# Substitutions in an antibody Fv directed at bacterial TnpV

The binding site on the bacterial TnpV protein poses a problem of mixed chemistry. Its helices expose leucine, isoleucine, valine and phenylalanine among arginines and glutamates, so a binder must cover nonpolar patches without leaving buried charges unpaired. All structures and outcomes described here come from computation, and none from measurement.

Target sequence: MELTYTKVGDYYIPDLALDDDTEYKIGVYGRMREKFLKEHHPGVYNRMVLFGELWKHLAEIDAACHERIDFLISVMAKQEGVTESSKASNQMEWVGRMNNIRNRAEEIVLRELVYT

Starting Fv: VH: EVQLVESGGGLVQPGGSLRLSCAASGFTISSENMNWVRQAPGKGLEWVGEIKPELLLGTTHYAESVKGRFTISRDDSKNSLYLQMNSLKTEDTAVYYCARGGIVLRSLLITAQLLGPWGQGTTVTVSS VL: DIVMTQTPLSLSVTPGQPASISCKSSQSSGDDDIYILVNWVLQKPGQSPQRLIYENFLRSSGVPDRFSGSGSGTDFTLKISRVEAEDVGVYYCMQHTDGYTFGQGTKLEIK

Folding the sequences together gives this model.
């Protein structure tokens, strides 16, 4: 395992999260959260980097976003009659409706967990 | 059993200040969004504001009617929520409730917004 | 601010009969692509409010299945399939898309 470092001001701080057996999975929502923190909360961002908390935070936000989005998609699809039966009868319409549901769910979750 | 208990209400003159407390038991507030809601005598419910958990930076949001005058805070170590009310107006006369409405990671059962259980309420009267 | 308008404001129902309460949201920002999420809250006489429905149609724990929520866009509905004496109180819809706003309330009474 190779040590990596994060620059905080004029200092390089080792990334201690790599020594934790916990997997930190950072996808698109974690990256969006990082950008938001850098741009709108730079003091918070810098403290998280300094204390080695950033990766855990971004991974938790990203996981929460995925869980929340999957939940909202499932309930919206059920509410709106977008089912495996409707997929079988008209797959192109089903794809369009599911994409619309995903976009609406994503808008909710970004406001709830990423841009707050 | 899950409970929220508000306290600190009372009679205060316009322009005065008052601090409300909400003690939570049966759950920990640390991962929860927490809210204040009020109800003026004979009127409907009005949302006052929210405070996010530490994961979301403890960010607060307020209704326009109280923005700049009210401050929500939390003390996770005491499992308590607070509402500091300054520059009080007669229009602030109400029963004040606290309520959980959290997003709790890794639990499908607690991903909902606003909330229950609600507290019993504490009465604030702003009168000359 | 998004305004929530409930109809009717008062409802008198014979026990065992259905009841329906409508809630409509305004367009406060001019952004028509915002998906509105609605909670339904009941305040029984002399009690604190309690949540019935969240995320437009999901029942809170312990809420009987005779309560159902539906709606999309700007139109939302709470239905009670068979009203019981214990259902008396004031019902509020509440949006949480842009701030939090309650409707005016609908008082449900038994005939």
């Amino acid at each position: 395992m190779e040590l990596t470092y994060t620059k905080v001001g004029d200092y390089y701080i080792p990334d201690l999260a790599l020594d934790d057996d916990t997997e930190y999975k950072i996808g698109v929502y974690g990256r969006m959260r990082e950008k938001f923190l850098k741009e709108h909360h730079p003091g918070v961002y810098n403290r998280m980097v300094l204390f080695g908390e950033l990766w855990k935070h971004l991974a938790e936000i990203d996981a929460a976003c995925h869980e929340r989005i999957d939940f909202l998609i499932s309930v919206m699809a059920k509410q709106e009659g977008v089912t495996e039966s409707s997929k079988a009868s008209n797959q192109m319409e089903w794809v369009g409706r599911m994409n619309n549901i995903r976009n609406r769910a994503e808008e909710i979750v970004l406001r709830e967990l990423v841009y707050t | 059993e899950v409970q929220l208990v508000e306290s600190g209400g009372g009679l205060v003159q316009p322009g005065g200040s008052l601090r409300l407390s909400c003690a939570a038991s049966g759950f920990t507030i640390s991962s929860e969004n927490m809210n204040w809601v009020r109800q003026a005598p004979g009127k409907g419910l009005e949302w006052v504001g929210e405070i996010k958990p530490e994961l979301l930076l403890g960010t607060t949001h307020y209704a326009e009617s109280v923005k700049g005058r009210f401050t929500i805070s939390r003390d996770d170590s005491k499992n308590s929520l607070y509402l500091q009310m300054n520059s009080l107006k007669t229009e602030d006369t109400a029963v004040y409730y606290c309520a959980r409405g959290g997003i709790v990671l890794r639990s499908l059962l607690i991903t909902a917004q606003l909330l229950g259980p609600w507290g019993q309420g504490t009465t604030v009267t702003v009168s000359s | 601010d998004i305004v929530m308008t409930q109809t009717p404001l008062s409802l008198s129902v014979t026990p065992g009969q259905p009841a329906s309460i409508s809630c409509k949201s305004s367009q406060s920002s001019g952004d028509d692509d915002i998906y509105i999420l609605v909670n339904w809250v009941l305040q029984k006489p002399g009690q604190s409010p309690q949540r019935l429905i969240y995320e437009n149609f999901l029942r809170s724990s312990g809420v009987p299945d005779r309560f159902s929520g539906s709606g999309s866009g700007t139109d939302f509905t709470l239905k009670i399939s068979r009203v019981e004496a214990e259902d008396v109180g004031v019902y509020y819809c509440m949006q949480h898309t842009d701030g939090y706003t309650f409707g005016q309330g609908t008082k449900l009474e038994i005939k």

Numbering is sequential along each chain. Binder residues are marked VH or VL, and unmarked residues belong to TnpV. Each mutant is built on and compared with the template, the best design so far.

In the starting model, VH Leu55, Leu56 and Leu57 of CDR-H2 rest against Glu60/Ile61, Leu113/Thr116 and His41, respectively, while CDR-H3 meets Ala64, Glu112 and Leu113. CDR-L1 covers Ile108, CDR-L2 lies over Phe71 and Val75, and VL Glu55 forms a salt bridge with Arg68.

Mutant 1. VL p.Phe57Ser + p.Thr97Val ranks better and becomes the template. In CDR-L2, VL Phe57 lay against Val75 and Gln79; serine gives up Val75 but hydrogen-bonds to Gln79, plausibly suiting this polar neighbor better. In CDR-L3, VL Val97 packs against Arg111, which threonine only grazed. The pose shifts, bringing VL Leu37 onto Leu72 and adding a backbone hydrogen bond between VL Glu55 and Gln79. Either substitution could account for the gain.

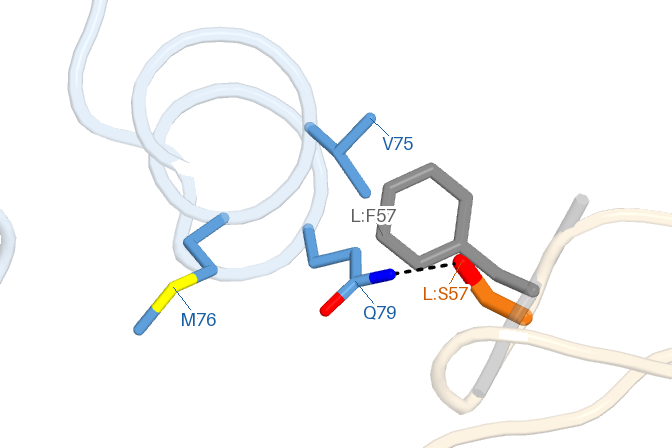
VL p.Phe57Ser beside Val75, Met76 and Gln79, with the old side chain gray, the new one orange and target residues blue. These views use one predicted model apiece and draw its polar contacts as dashes; the text goes by what most predictions agree on, which may be fewer bonds.

Mutant 2. VH p.Glu32Tyr + p.Ala112Gly ranks about level with the template, which is retained. Neither glutamate nor tyrosine at VH 32 (CDR-H1) holds a steady contact, and glycine at VH 112 (CDR-H3) skims Arg68 as alanine did.

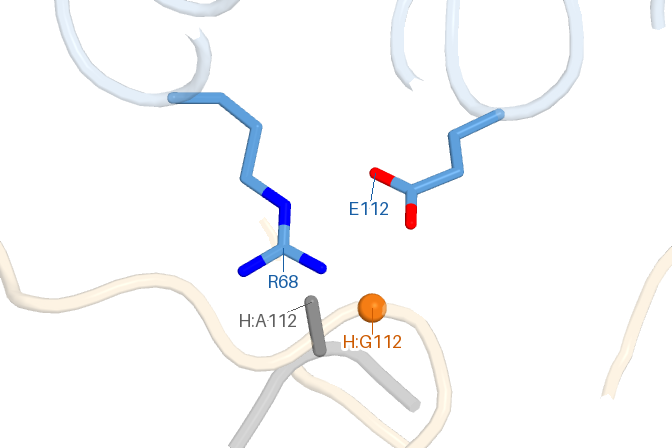
VH p.Ala112Gly near Arg68 and Glu112 of the target.

Mutant 3. VH p.Arg106Asn + VL p.Tyr35Asp + VL p.Leu37Tyr ranks lower. In CDR-L1, VL Tyr35 lay across Arg104, Glu107 and Ile108, with a backbone hydrogen bond to Arg111. Aspartate loses these contacts and sits near Glu107, where like charges probably repel. VL Tyr37 meets Arg111 instead of Leu72 and Ile108. In the shifted pose, VL Glu55 exchanges Arg68 for Arg111 as its salt-bridge partner, and both hydrogen bonds to Gln79 disappear. VH 106 (CDR-H3) has no steady contact in either form.

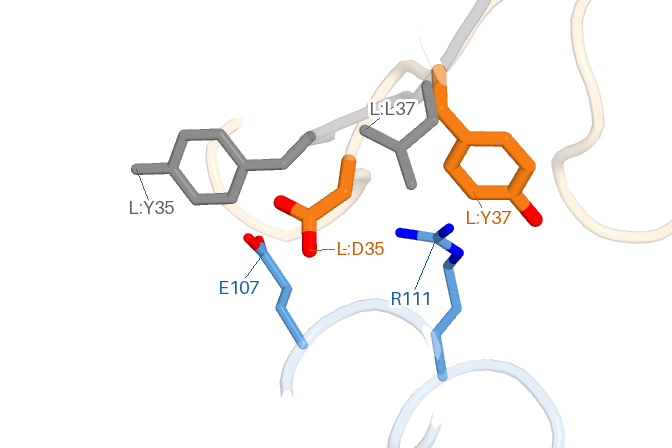
VL p.Tyr35Asp + p.Leu37Tyr with Glu107 and Arg111, the previous binder superimposed on the new pose.

Mutant 4. VH p.Leu56Ile + VL p.Ser57Val ranks far worse. VH Ile56 keeps leucine's partners, Leu113 and Thr116. VL Val57 still touches Gln79 but lacks serine's hydrogen-bonding hydroxyl. The binder moves, losing the backbone hydrogen bonds at VL Tyr35 and VL Glu55 and the contact of VL Val97 with Arg111, although VL Gly71 gains a backbone bond to Gln79. The missing hydroxyl or isoleucine's different branching may be responsible.

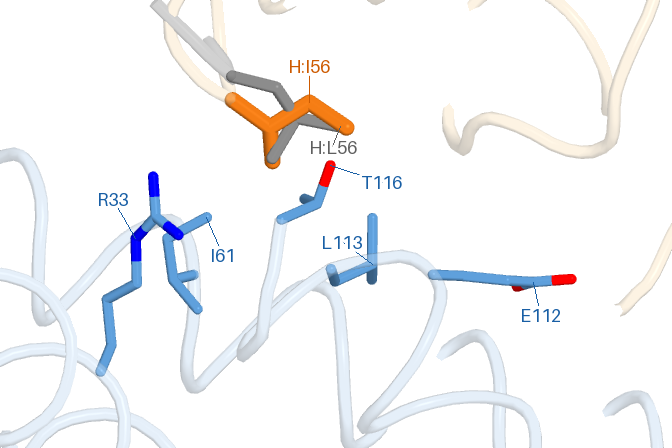
VH p.Leu56Ile among Ile61, Leu113 and Thr116.

Mutant 5. VH p.Leu55Trp + VL p.Leu37Lys is strongly disfavored by the calculation. No reliable complex is obtained, so any explanation rests on the template. Tryptophan may be too large where VH Leu55 meets Glu60 and Ile61, and lysine would bring a charge to the nonpolar contact of VL Leu37 with Leu72 and Ile108.

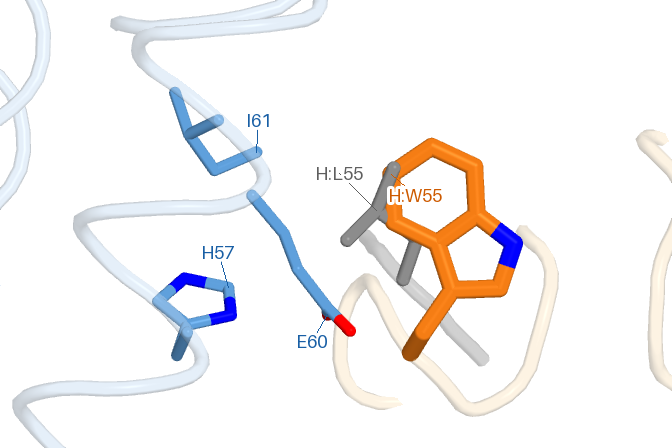
VH p.Leu55Trp superimposed on the template's pose, with His57, Glu60 and Ile61.

Mutant 6. VH p.Leu56Asp + VL p.Ile34Val ranks far lower, and its placement is uncertain. VL Ile34 (CDR-L1) only brushed Arg111, whereas VH Leu56 covered Leu113 and Thr116. The aspartate is the likelier cause, since removing a carboxylate from water against a leucine is costly.

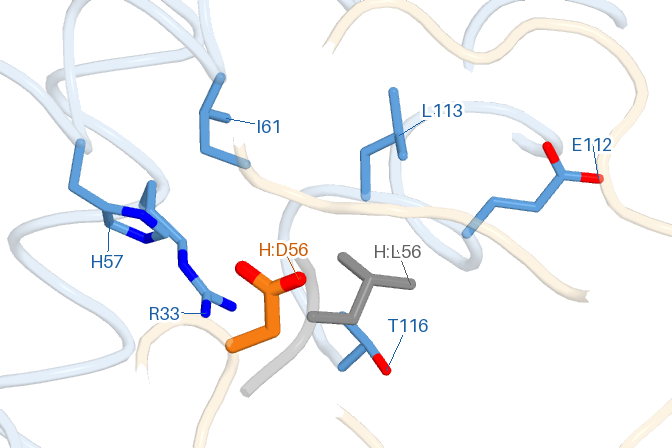
VH p.Leu56Asp with Glu112, Leu113 and Thr116.

Mutant 7. With VH p.Leu57Trp + VH p.Ile110Val + VL p.Asn56Gln, the design ranks much worse and has no dependable pose. In the template, VH Leu57 lies against Val44 and His57, where an indole ring may not fit. VH Ile110 (CDR-H3) has no steady contact and VL Asn56 (CDR-L2) only just reaches Gln79, though either could influence loop shape.

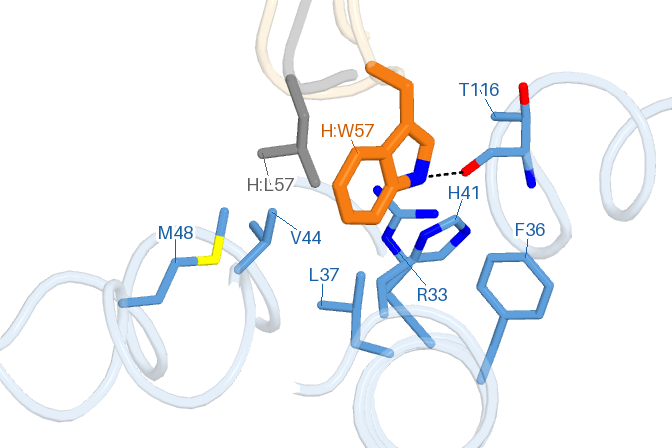
VH p.Leu57Trp near His41, Val44 and Met48.

Mutant 8. VH p.Ile110Glu + VL p.Val97Tyr is heavily disfavored, and the binder cannot be placed with confidence. Tyrosine may crowd Arg111, against which the compact VL Val97 rested. VH Ile110 had no steady partner, so contacts do not explain any effect of the glutamate.

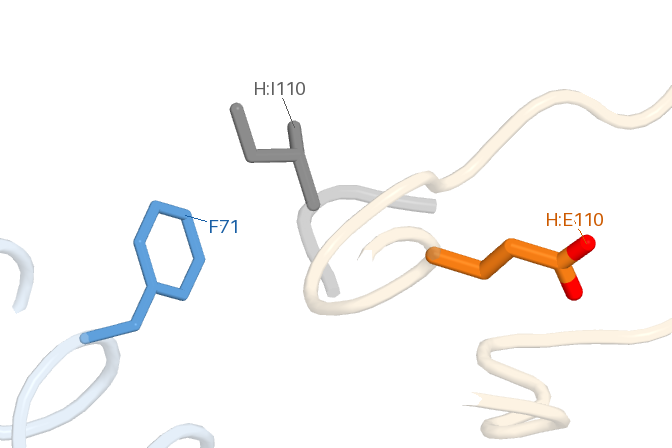
VH p.Ile110Glu superimposed on the template's pose, with Phe71.

Mutant 9. VH p.Leu56Trp + VH p.Leu109Arg + VL p.Tyr35Lys ranks far below the template, with no reliable pose. Three packing residues change together. Tryptophan adds bulk at Leu113 and Thr116, arginine replaces a CDR-H3 leucine that lay on Phe71, and lysine puts positive charge near Arg104 and Arg111. Any of these could be disruptive.

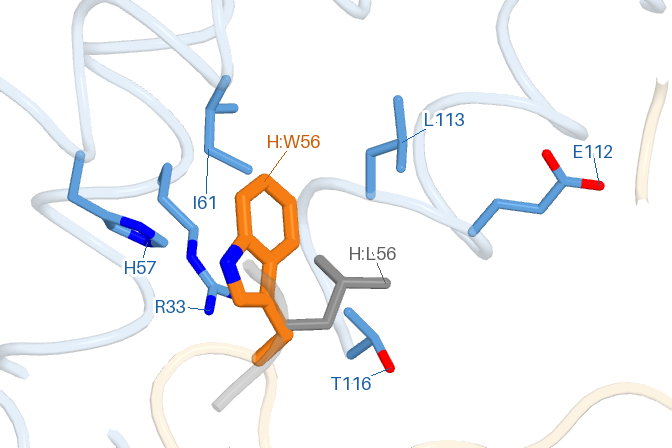
VH p.Leu56Trp among Arg33, Ile61, Leu113 and Thr116.

Mutant 10. VH p.Leu109Asn + VL p.Ile34Leu ranks much lower and yields no trustworthy complex. Asparagine is a poor replacement for the hydrocarbon surface that VH Leu109 offered Phe71. This seems a likelier cause than the conservative change at VL 34, which scarcely reached Arg111, but the two are not separated.

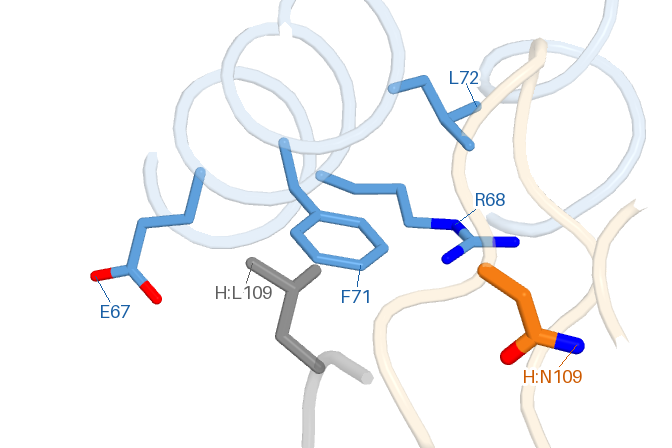
VH p.Leu109Asn superimposed on the template's pose, with Glu67, Arg68, Phe71 and Leu72.

Mutant 11. VL p.Ile34Tyr + p.Tyr35Ser leaves the ranking essentially unchanged, and the template stays. VL Ser35 keeps the Arg104 contact and the backbone hydrogen bond to Arg111 but loses Glu107 and Ile108. VL Tyr34 turns a marginal contact with Arg111 into packing, which may compensate.

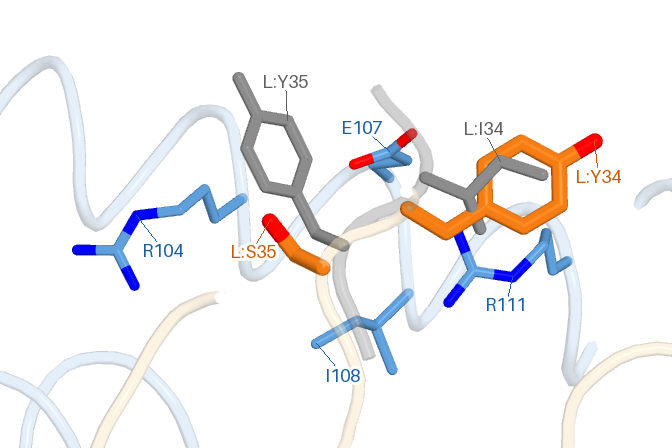
VL p.Ile34Tyr + p.Tyr35Ser with Arg104, Glu107, Ile108 and Arg111.

Mutant 12. VH p.Glu32Tyr + p.Pro53Ser + p.Ala112Gly is favored by the calculation and becomes the template. VH Tyr32 lightly touches Tyr11, and VH Gly112 loses alanine's faint contact with Arg68. Elsewhere, VH Leu57 gains Met48, while Tyr11 hydrogen-bonds to VH Arg100 and packs against VH Ile103. Only VH p.Pro53Ser distinguishes this design from mutant 2, so it makes the difference in this background. Neither residue at VH 53 contacts the target steadily; removing proline may instead let CDR-H2 settle differently.

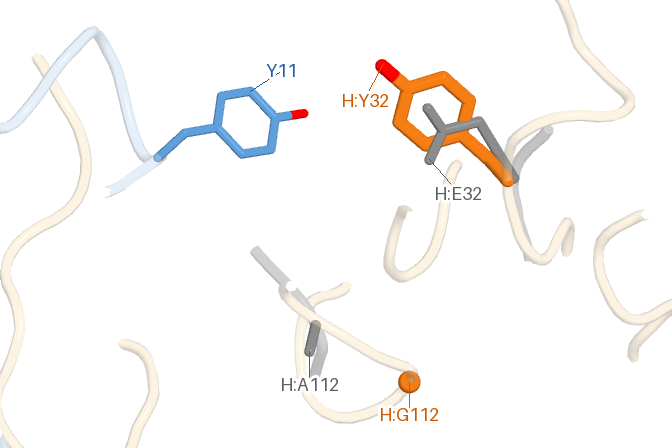
VH p.Glu32Tyr + p.Ala112Gly with Tyr11, the previous binder superimposed on the new pose.

Mutant 13. VH p.Leu108Asp + VL p.Tyr35Leu ranks higher and is carried forward as the template. VL Leu35 retains Arg104, Glu107 and the backbone hydrogen bond to Arg111, and reaches Ile108, which tyrosine no longer covered in mutant 12. In CDR-H3, VH Asp108 abandons leucine's contacts with Ile13 and Pro14. The Tyr11 contacts of VH Arg100 and VH Ile103 also go, as does a salt bridge from VL Arg51 to Asp10. Aliphatic packing on Ile108 may outweigh these losses, though neither substitution is tested alone.

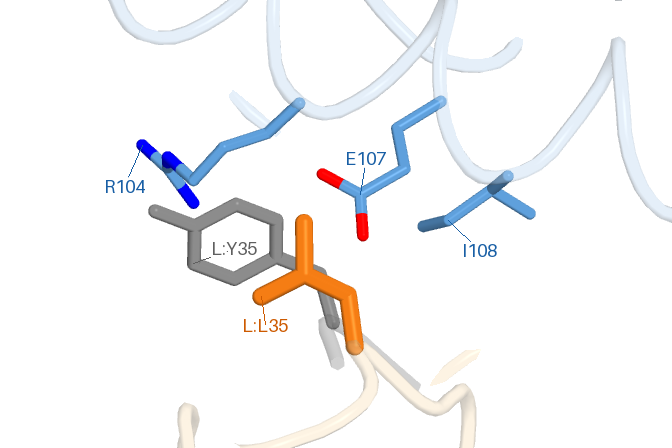
VL p.Tyr35Leu beside Arg104, Glu107 and Ile108.

Mutant 14. VH p.Leu56Asp + VL p.Leu35Asp ranks far worse, with no credible pose. The leucines that covered Leu113 and Ile108 both become carboxylates, probably sacrificing nonpolar packing and, at VL 35, repelling Glu107. This agrees with mutants 3 and 6.

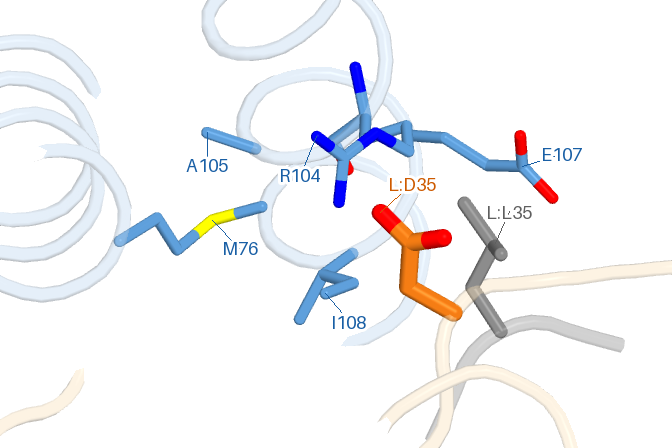
VL p.Leu35Asp superimposed on the template's pose, with Arg104, Glu107 and Ile108.

The best design overall is mutant 13, which ranks far better than the start and has a confidently predicted interface. It carries VH p.Glu32Tyr + p.Pro53Ser + p.Leu108Asp + p.Ala112Gly and VL p.Tyr35Leu + p.Phe57Ser + p.Thr97Val.

Final Fv: VH: EVQLVESGGGLVQPGGSLRLSCAASGFTISSYNMNWVRQAPGKGLEWVGEIKSELLLGTTHYAESVKGRFTISRDDSKNSLYLQMNSLKTEDTAVYYCARGGIVLRSDLITGQLLGPWGQGTTVTVSS VL: DIVMTQTPLSLSVTPGQPASISCKSSQSSGDDDILILVNWVLQKPGQSPQRLIYENSLRSSGVPDRFSGSGSGTDFTLKISRVEAEDVGVYYCMQHVDGYTFGQGTKLEIK

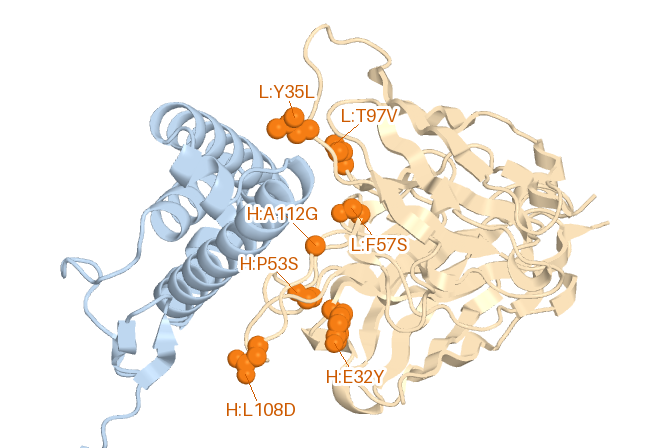
The final complex, with TnpV pale blue, the Fv pale orange and side chains that differ from the start as orange spheres.

The predictions favor medium-sized aliphatic side chains over the target's nonpolar patches. VH Leu55, Leu56 and Leu57 cover Ile61, Leu113 and Met48, while VL Leu35, Leu37 and Leu58 cover Ile108, Leu72, Phe71 and Val75. CDR-H3 adds VH Val104 on Leu113 and VH Ile110 on Phe71, and VL Val97 rests against Arg111. Polar residues are favored where they have a partner: VL Ser57 with Gln79, VL Glu55 with Arg68, and VH Gln113 with Glu112. Away from direct contact, serine is preferred to proline at VH 53.

The disfavored designs introduce charge at VH 56, 109 or 110 or at VL 35 or 37, put large rings at VH 55 to 57 or at VL 37 or 97, make VH 109 polar, or remove the hydroxyl at VL 57. Each of these changes comes with others, so the pattern is firmer than any single assignment: predicted binding is best served by compact nonpolar cover, bordered by paired charges and hydrogen bonds.